# A nanobody against a fungal BolA-like protein

The target is a small BolA-like protein from fungi. The site spans an exposed face of its β-sheet and the neighboring C-terminal helix, mixing hydrophobic patches with charged side chains.

Target sequence: MPVSKQLLESLLTEKLSPSHLEVIDTSNGCGQSFDVLVVSSLFEGKSVLQRHRLVNEAAKAEIAEIHAFSQKTYTPEQWRVMVEKQAAQESDQP

Starting nanobody (VHH): AVQLQASGGGFVQPGGSLRLSCAASGFTGRTVSWNWFRQAPGKEREFVSEIYEGGGTTYYADSVKGRFTISRDNSKNTVYLQMNSLRAEDTATYYCAKITITPRSWKAFRYWGQGTQVTVSS

Backbone model:
């Protein structure tokens, strides 16, 4: 049975208590490929590798069934900084 | 056009309270969070508080924890900042901001409102 976007959202929400979560099925709804973005305070003080392990453990069985899985992990502060950098690029408009 | 209008500022004695409001209009894209920032004369703008749209998770700068409470009313597209136990160092122009994201590209945008002045003086 293919992994659903909703299942991943539920698992990641339960385990990581994200402040913000984006899950995108990059296989046009086939459940074979996903990109995720997770903003969580649980990532504070953790390396990128440690954060990725937390995400992988949260949906271990499901990720094992997915052909491709990529992730971006941020603390809330890192997220705000990243948004500020993007806003500076975008705000060249009047 | 995208607009954020902050209001509710004023003059208050130390120990007093104020409630700021920020109403949003004209936004497209998915809301990620609402922020409050403040800027005192001669200082850089600093983070005060944030509330995330999903789940309602909140964050506060250490200097305001326990005294300020951020909340939102999605039916009114408005965010609030309840400020209690105000101190002279809280004197600043307070700005609200809203962060949106485009789902596929994950491009994020932060939109700033016009500020409202809070002055805490005896």
């Amino acid at each position: 049975m293919p992994v659903s976007k909703q299942l991943l959202e539920s698992l990641l929400t339960e385990k990581l208590s994200p402040s913000h979560l984006e899950v995108i099925d990059t296989s046009n709804g086939c459940g074979q490929s996903f990109d995720v973005l997770v903003v969580s305070s649980l990532f504070e003080g953790k390396s990128v590798l440690q954060r990725h392990r937390l995400v992988n453990e949260a949906a271990k069985a499901e990720i094992a069934e997915i052909h491709a899985f990529s992730q971006k992990t941020y603390t809330p502060e890192q997220w705000r900084v990243m948004v500020e950098k993007q806003a500076a690029q975008e705000s060249d408009q009047p | 056009a995208v607009q954020l209008q902050a209001s509710g500022g004023g003059f208050v004695q130390p120990g007093g309270s104020l409630r700021l409001s920020c109403a949003a209009s004209g936004f497209t894209g998915r809301t990620v969070s609402w922020n409050w920032f403040r800027q005192a004369p001669g200082k850089e703008r600093e983070f005060v508080s944030e509330i995330y749209e999903g789940g309602g998770t909140t964050y506060y700068a250490d200097s305001v924890k326990g005294r300020f409470t951020i909340s939102r009313d999605n039916s009114k597209n408005t965010v609030y900042l309840q400020m209690n136990s105000l101190r002279a160092e809280d004197t600043a122009t307070y700005y609200c901001a809203k962060i949106t994201i485009t789902p596929r590209s994950w491009k994020a945008f932060r939109y700033w409102g016009q500020g409202t002045q809070v002055t805490v003086s005896s």

Every structure and binding effect described here is a computational prediction, not a measurement. Numbering runs sequentially along each chain rather than following an antibody scheme.

At the start, the nanobody's CDR1 meets target H20 and E22, and CDR2 sits around target S19, P76 and R80. CDR3 reaches across both sheet and helix. Each variant is built on the best design so far, the reference, and compared with it.

## Where the sheet meets the helix

The first variant carries I101Y, and its predicted binding is diminished. In the reference, this CDR3 isoleucine rests against target W79. With tyrosine, the nanobody cannot be placed reliably, so there are no new contacts to inspect, but the ring may be too large for the space. I101 stays.

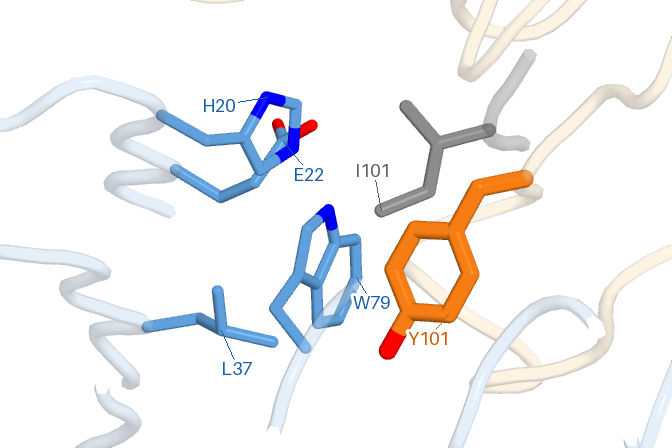
I101Y beside target H20, E22, L37 and W79, with the old side chain gray, the new one orange and target residues blue. Each close-up shows one of several predicted models, with close polar atoms joined by dashes; the text counts only contacts that most of the models share.

With R30Y and Y59W present, the binder's hold is expected to loosen. R30 in CDR1 forms a salt bridge with target E22, while Y59 in CDR2 hydrogen-bonds to target S19 and leans on P76. The mutations remove both the charge and the hydroxyl, and the variant's position is uncertain. Either could be responsible, and neither is kept.

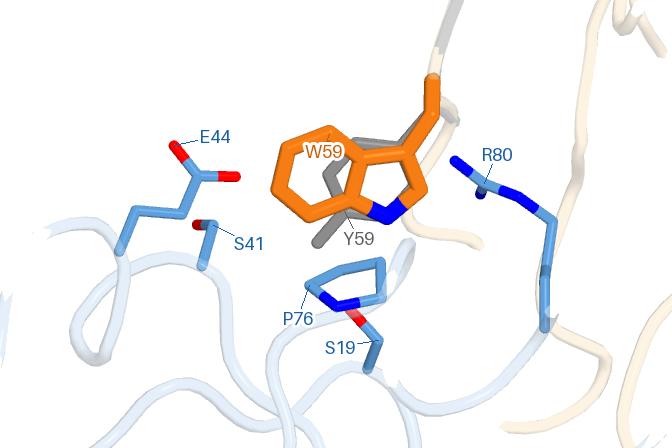
Y59W, overlaid on the earlier pose, near target S19, S41, E44, P76 and R80.

Placed together in the reference, V32K, Y52T, W106Y and A108M seem unfavorable to modelled binding. V32 touches target H20 and W79, Y52 meets target S19 and H20, W106 covers the sheet, and A108 sits against target W79 and V83. No dependable pose emerges. Adding a charge beside aromatic rings while resizing the other side chains probably disrupts the fit, and the set is dropped.

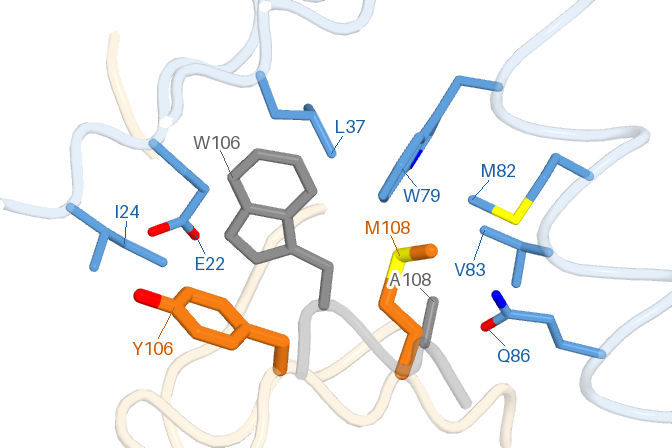
W106Y and A108M, overlaid on the earlier pose, with target I24, L37, W79 and V83 among their neighbors.

## CDR2 and the surface around target S19

In the G55N variant, predicted binding is enhanced. The glycine has no steady partner, whereas asparagine hydrogen-bonds to the backbone of target S17 and lies against S19. A small polar side chain plausibly suits this exposed stretch of backbone. Elsewhere, R30 gains contact with target H20, and K107 forms a salt bridge with target E90 as F109 leaves it. G55N is carried forward.

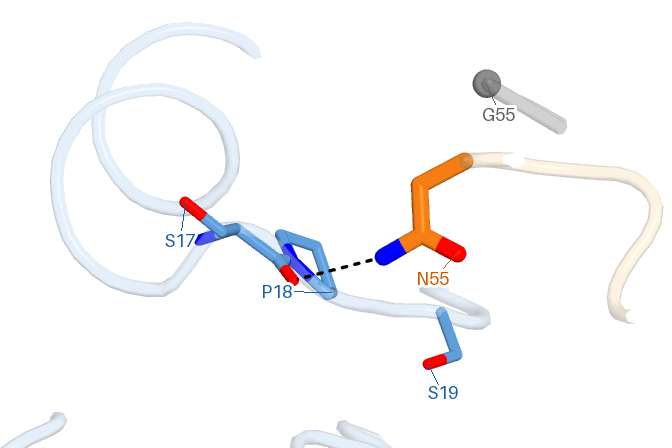
G55N next to target S17, P18 and S19.

When T31S, E50A, Y52F and Y59R are introduced, the computed hold loosens sharply. T31 only grazes target H20, but E50 pairs with target R80, Y52 nestles among target S19, V39, P76 and W79, and Y59 also rests on that proline. The variant has no trustworthy pose. Making CDR2 more positive near target R80 might contribute, but the effects cannot be separated, and the reference stands.

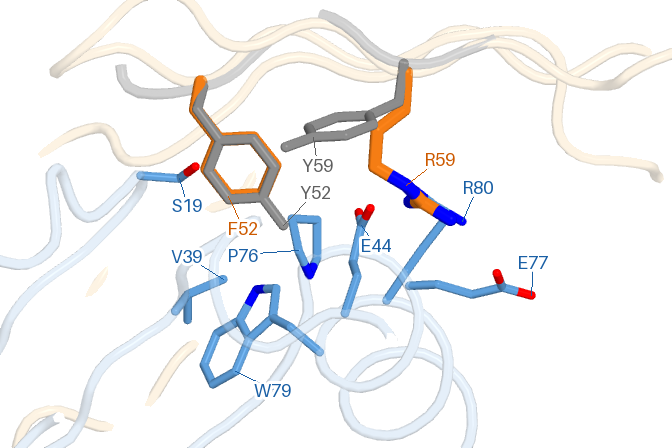
Y52F and Y59R, overlaid on the earlier pose, near target S19, V39, P76, W79 and R80.

## The sheet face and its borders

I101H appears to work against binding in the prediction. The isoleucine now touches target E22 as well as W79, and the histidine variant cannot be positioned with confidence. Since tyrosine also loses here, the position seems to prefer an aliphatic side chain to a ring bearing polar atoms. I101 is retained.

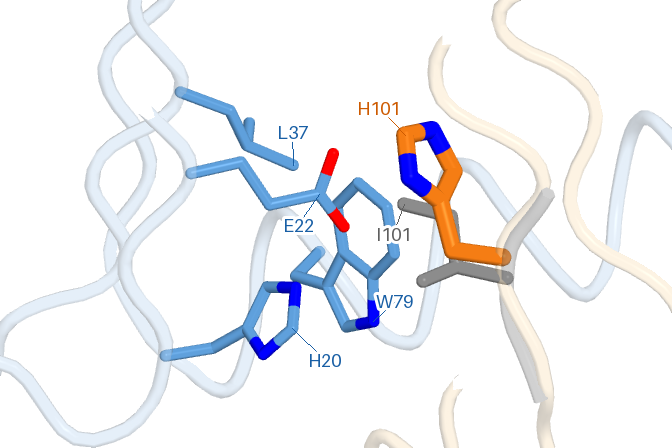
I101H with target H20, E22, L37 and W79.

For R30S, predicted binding is greatly diminished. Arginine lies along target H20 and makes the salt bridge to E22. Serine has neither the reach nor the charge, and no clear binding mode remains. This single mutation suggests that R30 is an anchor, and the arginine stays.

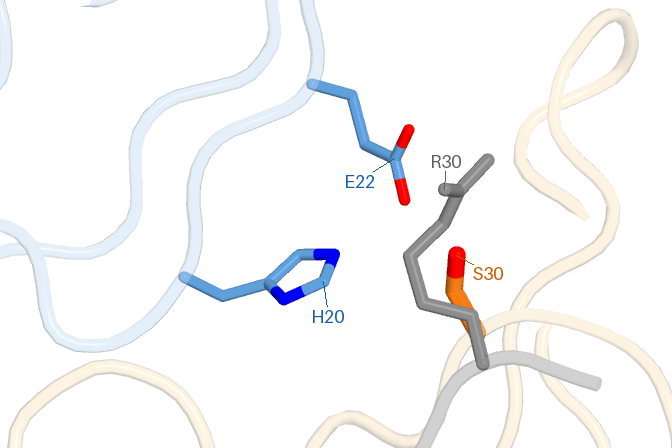
R30S beside target H20 and E22.

With W106N in place, the hold is expected to loosen. This CDR3 tryptophan spreads over target E22, I24, D35, V36, L37 and K72. The asparagine variant has no reliable placement, probably because a small amide cannot cover the hydrophobic middle of that patch. It is set aside.

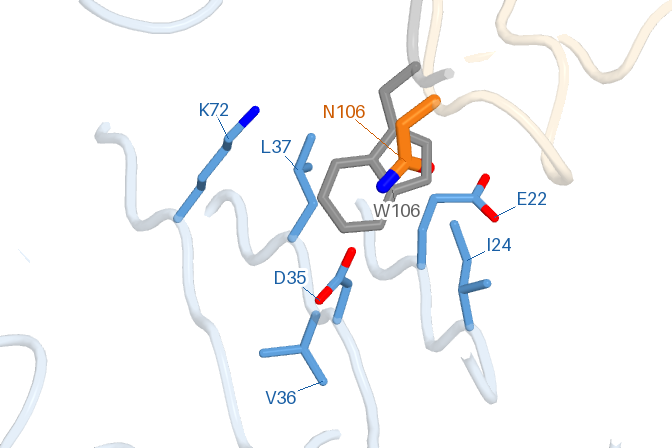
W106N over target E22, I24, D35, V36, L37 and K72.

Y52L looks strongly unfavorable to modelled binding. Tyrosine fills the junction of sheet and helix formed by target S19, V39, P76 and W79, and with leucine the pose becomes uncertain. Hydrophobicity alone is apparently not enough: the flat ring, its hydroxyl or both may matter. Y52 remains.

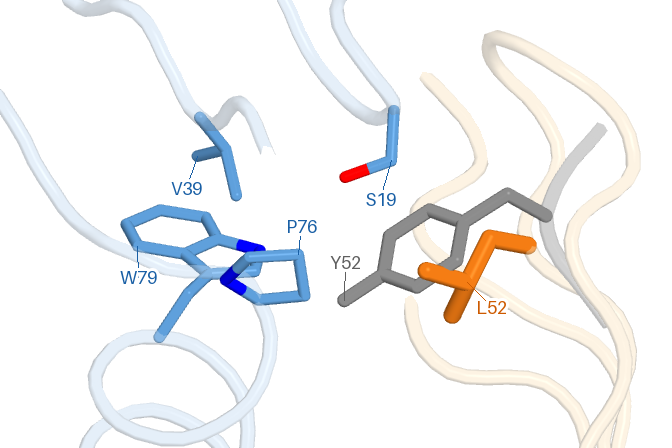
Y52L among target S19, V39, P76 and W79.

The variant combining G54F and W106F shows enhanced predicted binding. G54 merely brushes target S19, whereas F54 lies along target P18, S19, H20 and L21. F106 covers the same sheet residues as the tryptophan did.

The neighbors adjust: Y52 gains target H20 and Y59 hydrogen-bonds to target S19, while R30 loses target H20 and N55 loses target S17 and S19. The added surface at position 54 is an attractive explanation, though a better fit at 106 is also possible. Both mutations enter the reference.

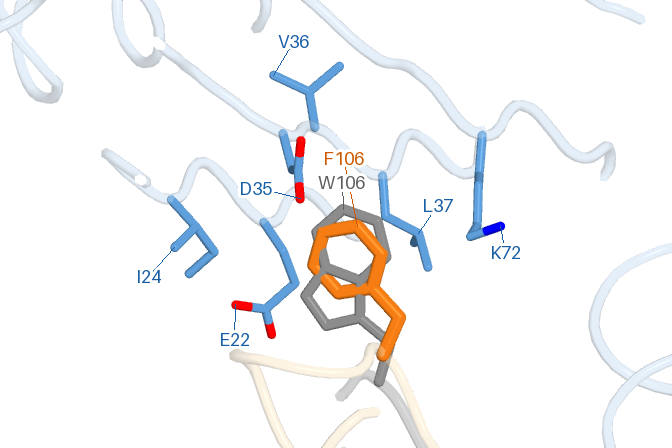
W106F over target E22, I24, D35, V36, L37 and K72.

## The flanks of CDR2 and CDR3

Given Y59W alone, the computed hold loosens. Tryptophan keeps the contact with target P76 and adds S41, but gives up tyrosine's hydrogen bond to target S19. F54 also reaches target T13, while R30 comes close to the like-charged target K5. The lost bond and possible repulsion may outweigh the extra packing, so Y59 stays.

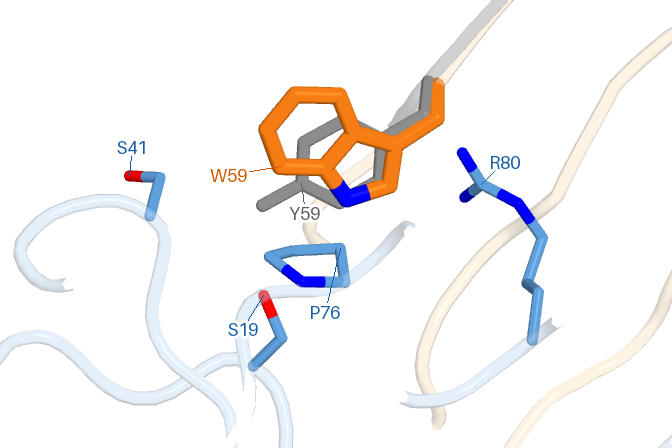
Y59W near target S19, S41, P76 and R80.

Together, T31S, F54R, K107R and F109Y seem favorable to predicted binding. R54 keeps phenylalanine's packing against target S19, H20 and L21, loses P18, and hydrogen-bonds to target T13. Arginine can do this because it has an aliphatic stem and a polar tip.

The other positions are peripheral. S31 grazes target H20 as threonine did, R107 trades lysine's salt bridge with target E90 for a light touch on Q86, and Y109 skims the target's tail from D92 to P94, where phenylalanine had no steady contact. No mutation can be credited alone, and all four are kept.

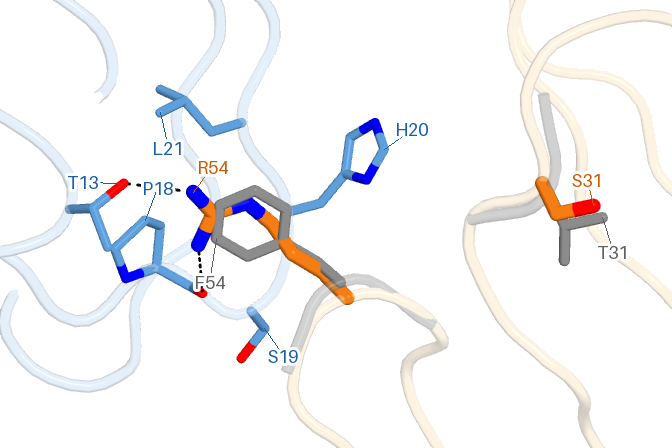
F54R and T31S with target T13, P18, S19, H20 and L21.

In the variant with R54F, N55G, I101L and F106W, predicted binding is greatly diminished. F54 still packs well but cannot hydrogen-bond to target T13, and G55 loses the bond that N55 now makes to the backbone of target P18. L101 and W106 keep their predecessors' partners. Lost hydrogen bonds and subtler changes of shape may add up, though the contacts do not fully explain so large a drop. The reference is unchanged.

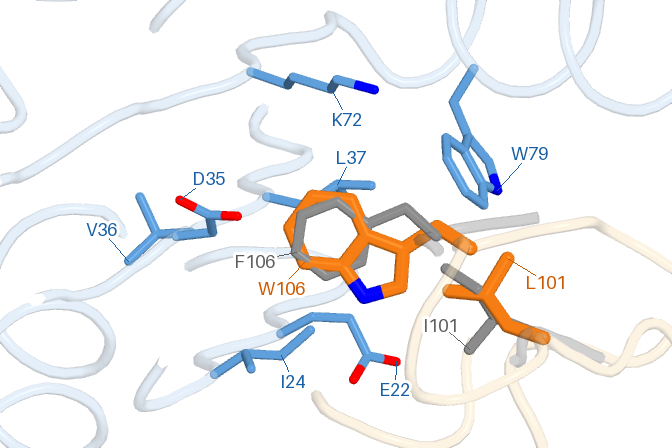
F106W and I101L against target E22, I24, D35, V36, L37, K72 and W79.

## The C-terminal helix and the adjoining sheet edge

Once R107N and A108H are present, the hold is expected to loosen markedly. N107 loses arginine's faint contact with target Q86. A108 sits against target W79 and V83 with a backbone hydrogen bond to Q86; histidine keeps those partners and adds packing on target M82 and Q86. Binder F37 and R110 also gain target E84 and V83, respectively. These gains do not account for the result, although crowding against the helix is one possibility. Both mutations are discarded.

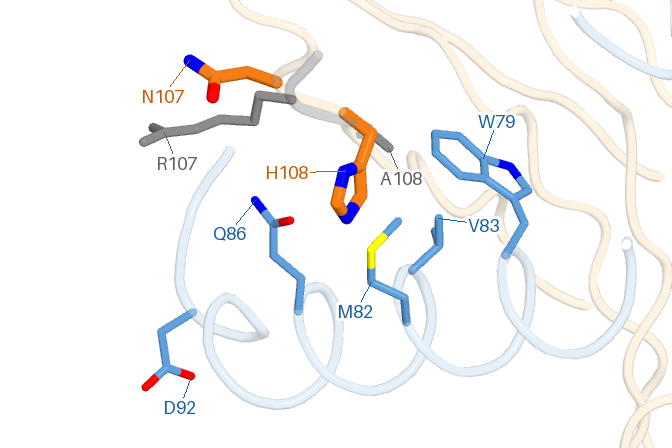
A108H and R107N near target W79, M82, V83, Q86 and D92.

T57A seems inconsequential for modelled binding. Threonine and alanine both make only glancing contact with target S19, and N55 picks up some packing on that serine. This CDR2 side chain apparently contributes little here, and the reference keeps T57.

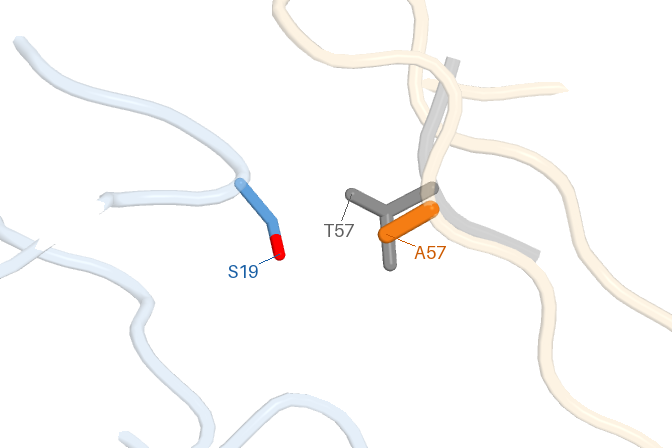
T57A beside target S19.

With the E50W mutation, predicted binding is enhanced. Glutamate at the base of CDR2 lies against target R80 and forms a salt bridge with it. Tryptophan gives up that pairing but covers target W79, R80 and V83, suggesting that this helix face rewards broad nonpolar contact more than charge matching.

Around it, F47 gains target E84, Y52 hydrogen-bonds to the backbone of target P76, and N55 bonds to target S19. In exchange, Y52 leaves target H20, Y59 loses its bond to target S19, and I101 leaves target W79. E50W is kept.

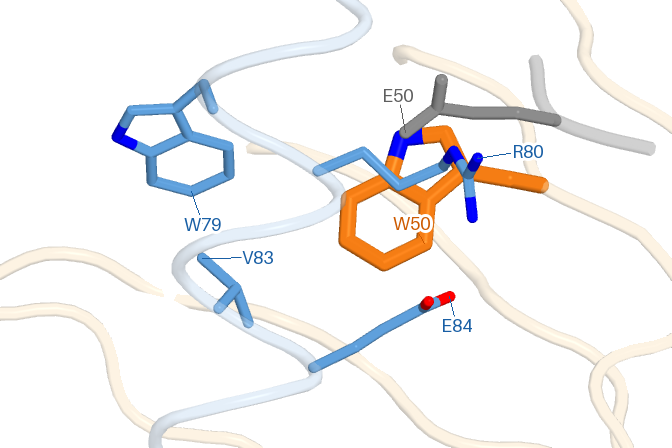
E50W against target W79, R80, V83 and E84.

## The interface as a whole

The best design carries T31S, E50W, G54R, G55N, W106F, K107R and F109Y. It is predicted to bind far better than the starting nanobody, and its interface is modelled with confidence.

Final sequence: AVQLQASGGGFVQPGGSLRLSCAASGFTGRSVSWNWFRQAPGKEREFVSWIYERNGTTYYADSVKGRFTISRDNSKNTVYLQMNSLRAEDTATYYCAKITITPRSFRAYRYWGQGTQVTVSS

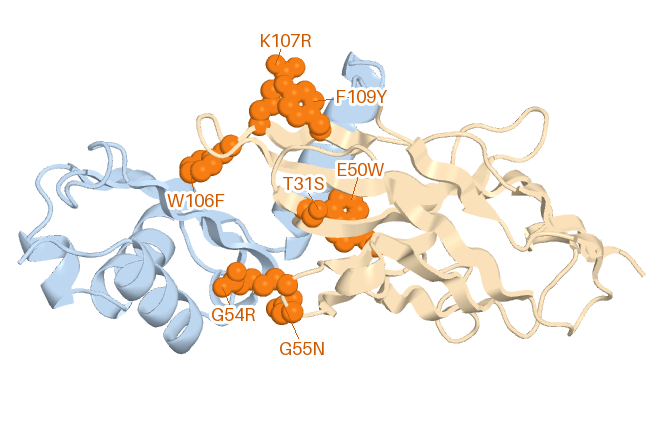
The final complex, with the target pale blue, the binder pale orange and side chains that differ from the start as orange spheres.

The predictions favor a binder that lays aromatic rings across the site: W50 on the helix at target W79, R80 and V83, Y52 in the junction by target V39 and P76, and F106 on the sheet around target I24 and L37. They also favor a long, positive R30 facing target E22, with the aliphatic I101 beside it.

Along the rim, the preference is for side chains that can both pack and hydrogen-bond: N55 at target S19, Y59 near target P76 and, less certainly because it arrives with other mutations, R54 reaching target T13.

The changes to avoid are serine at 30, leucine at 52, tryptophan at 59, polar rings at 101 and a small amide at 106. A108 is probably best left small, although larger residues appear there only in combinations. Extra contacts alone do not guarantee better predicted binding to this target.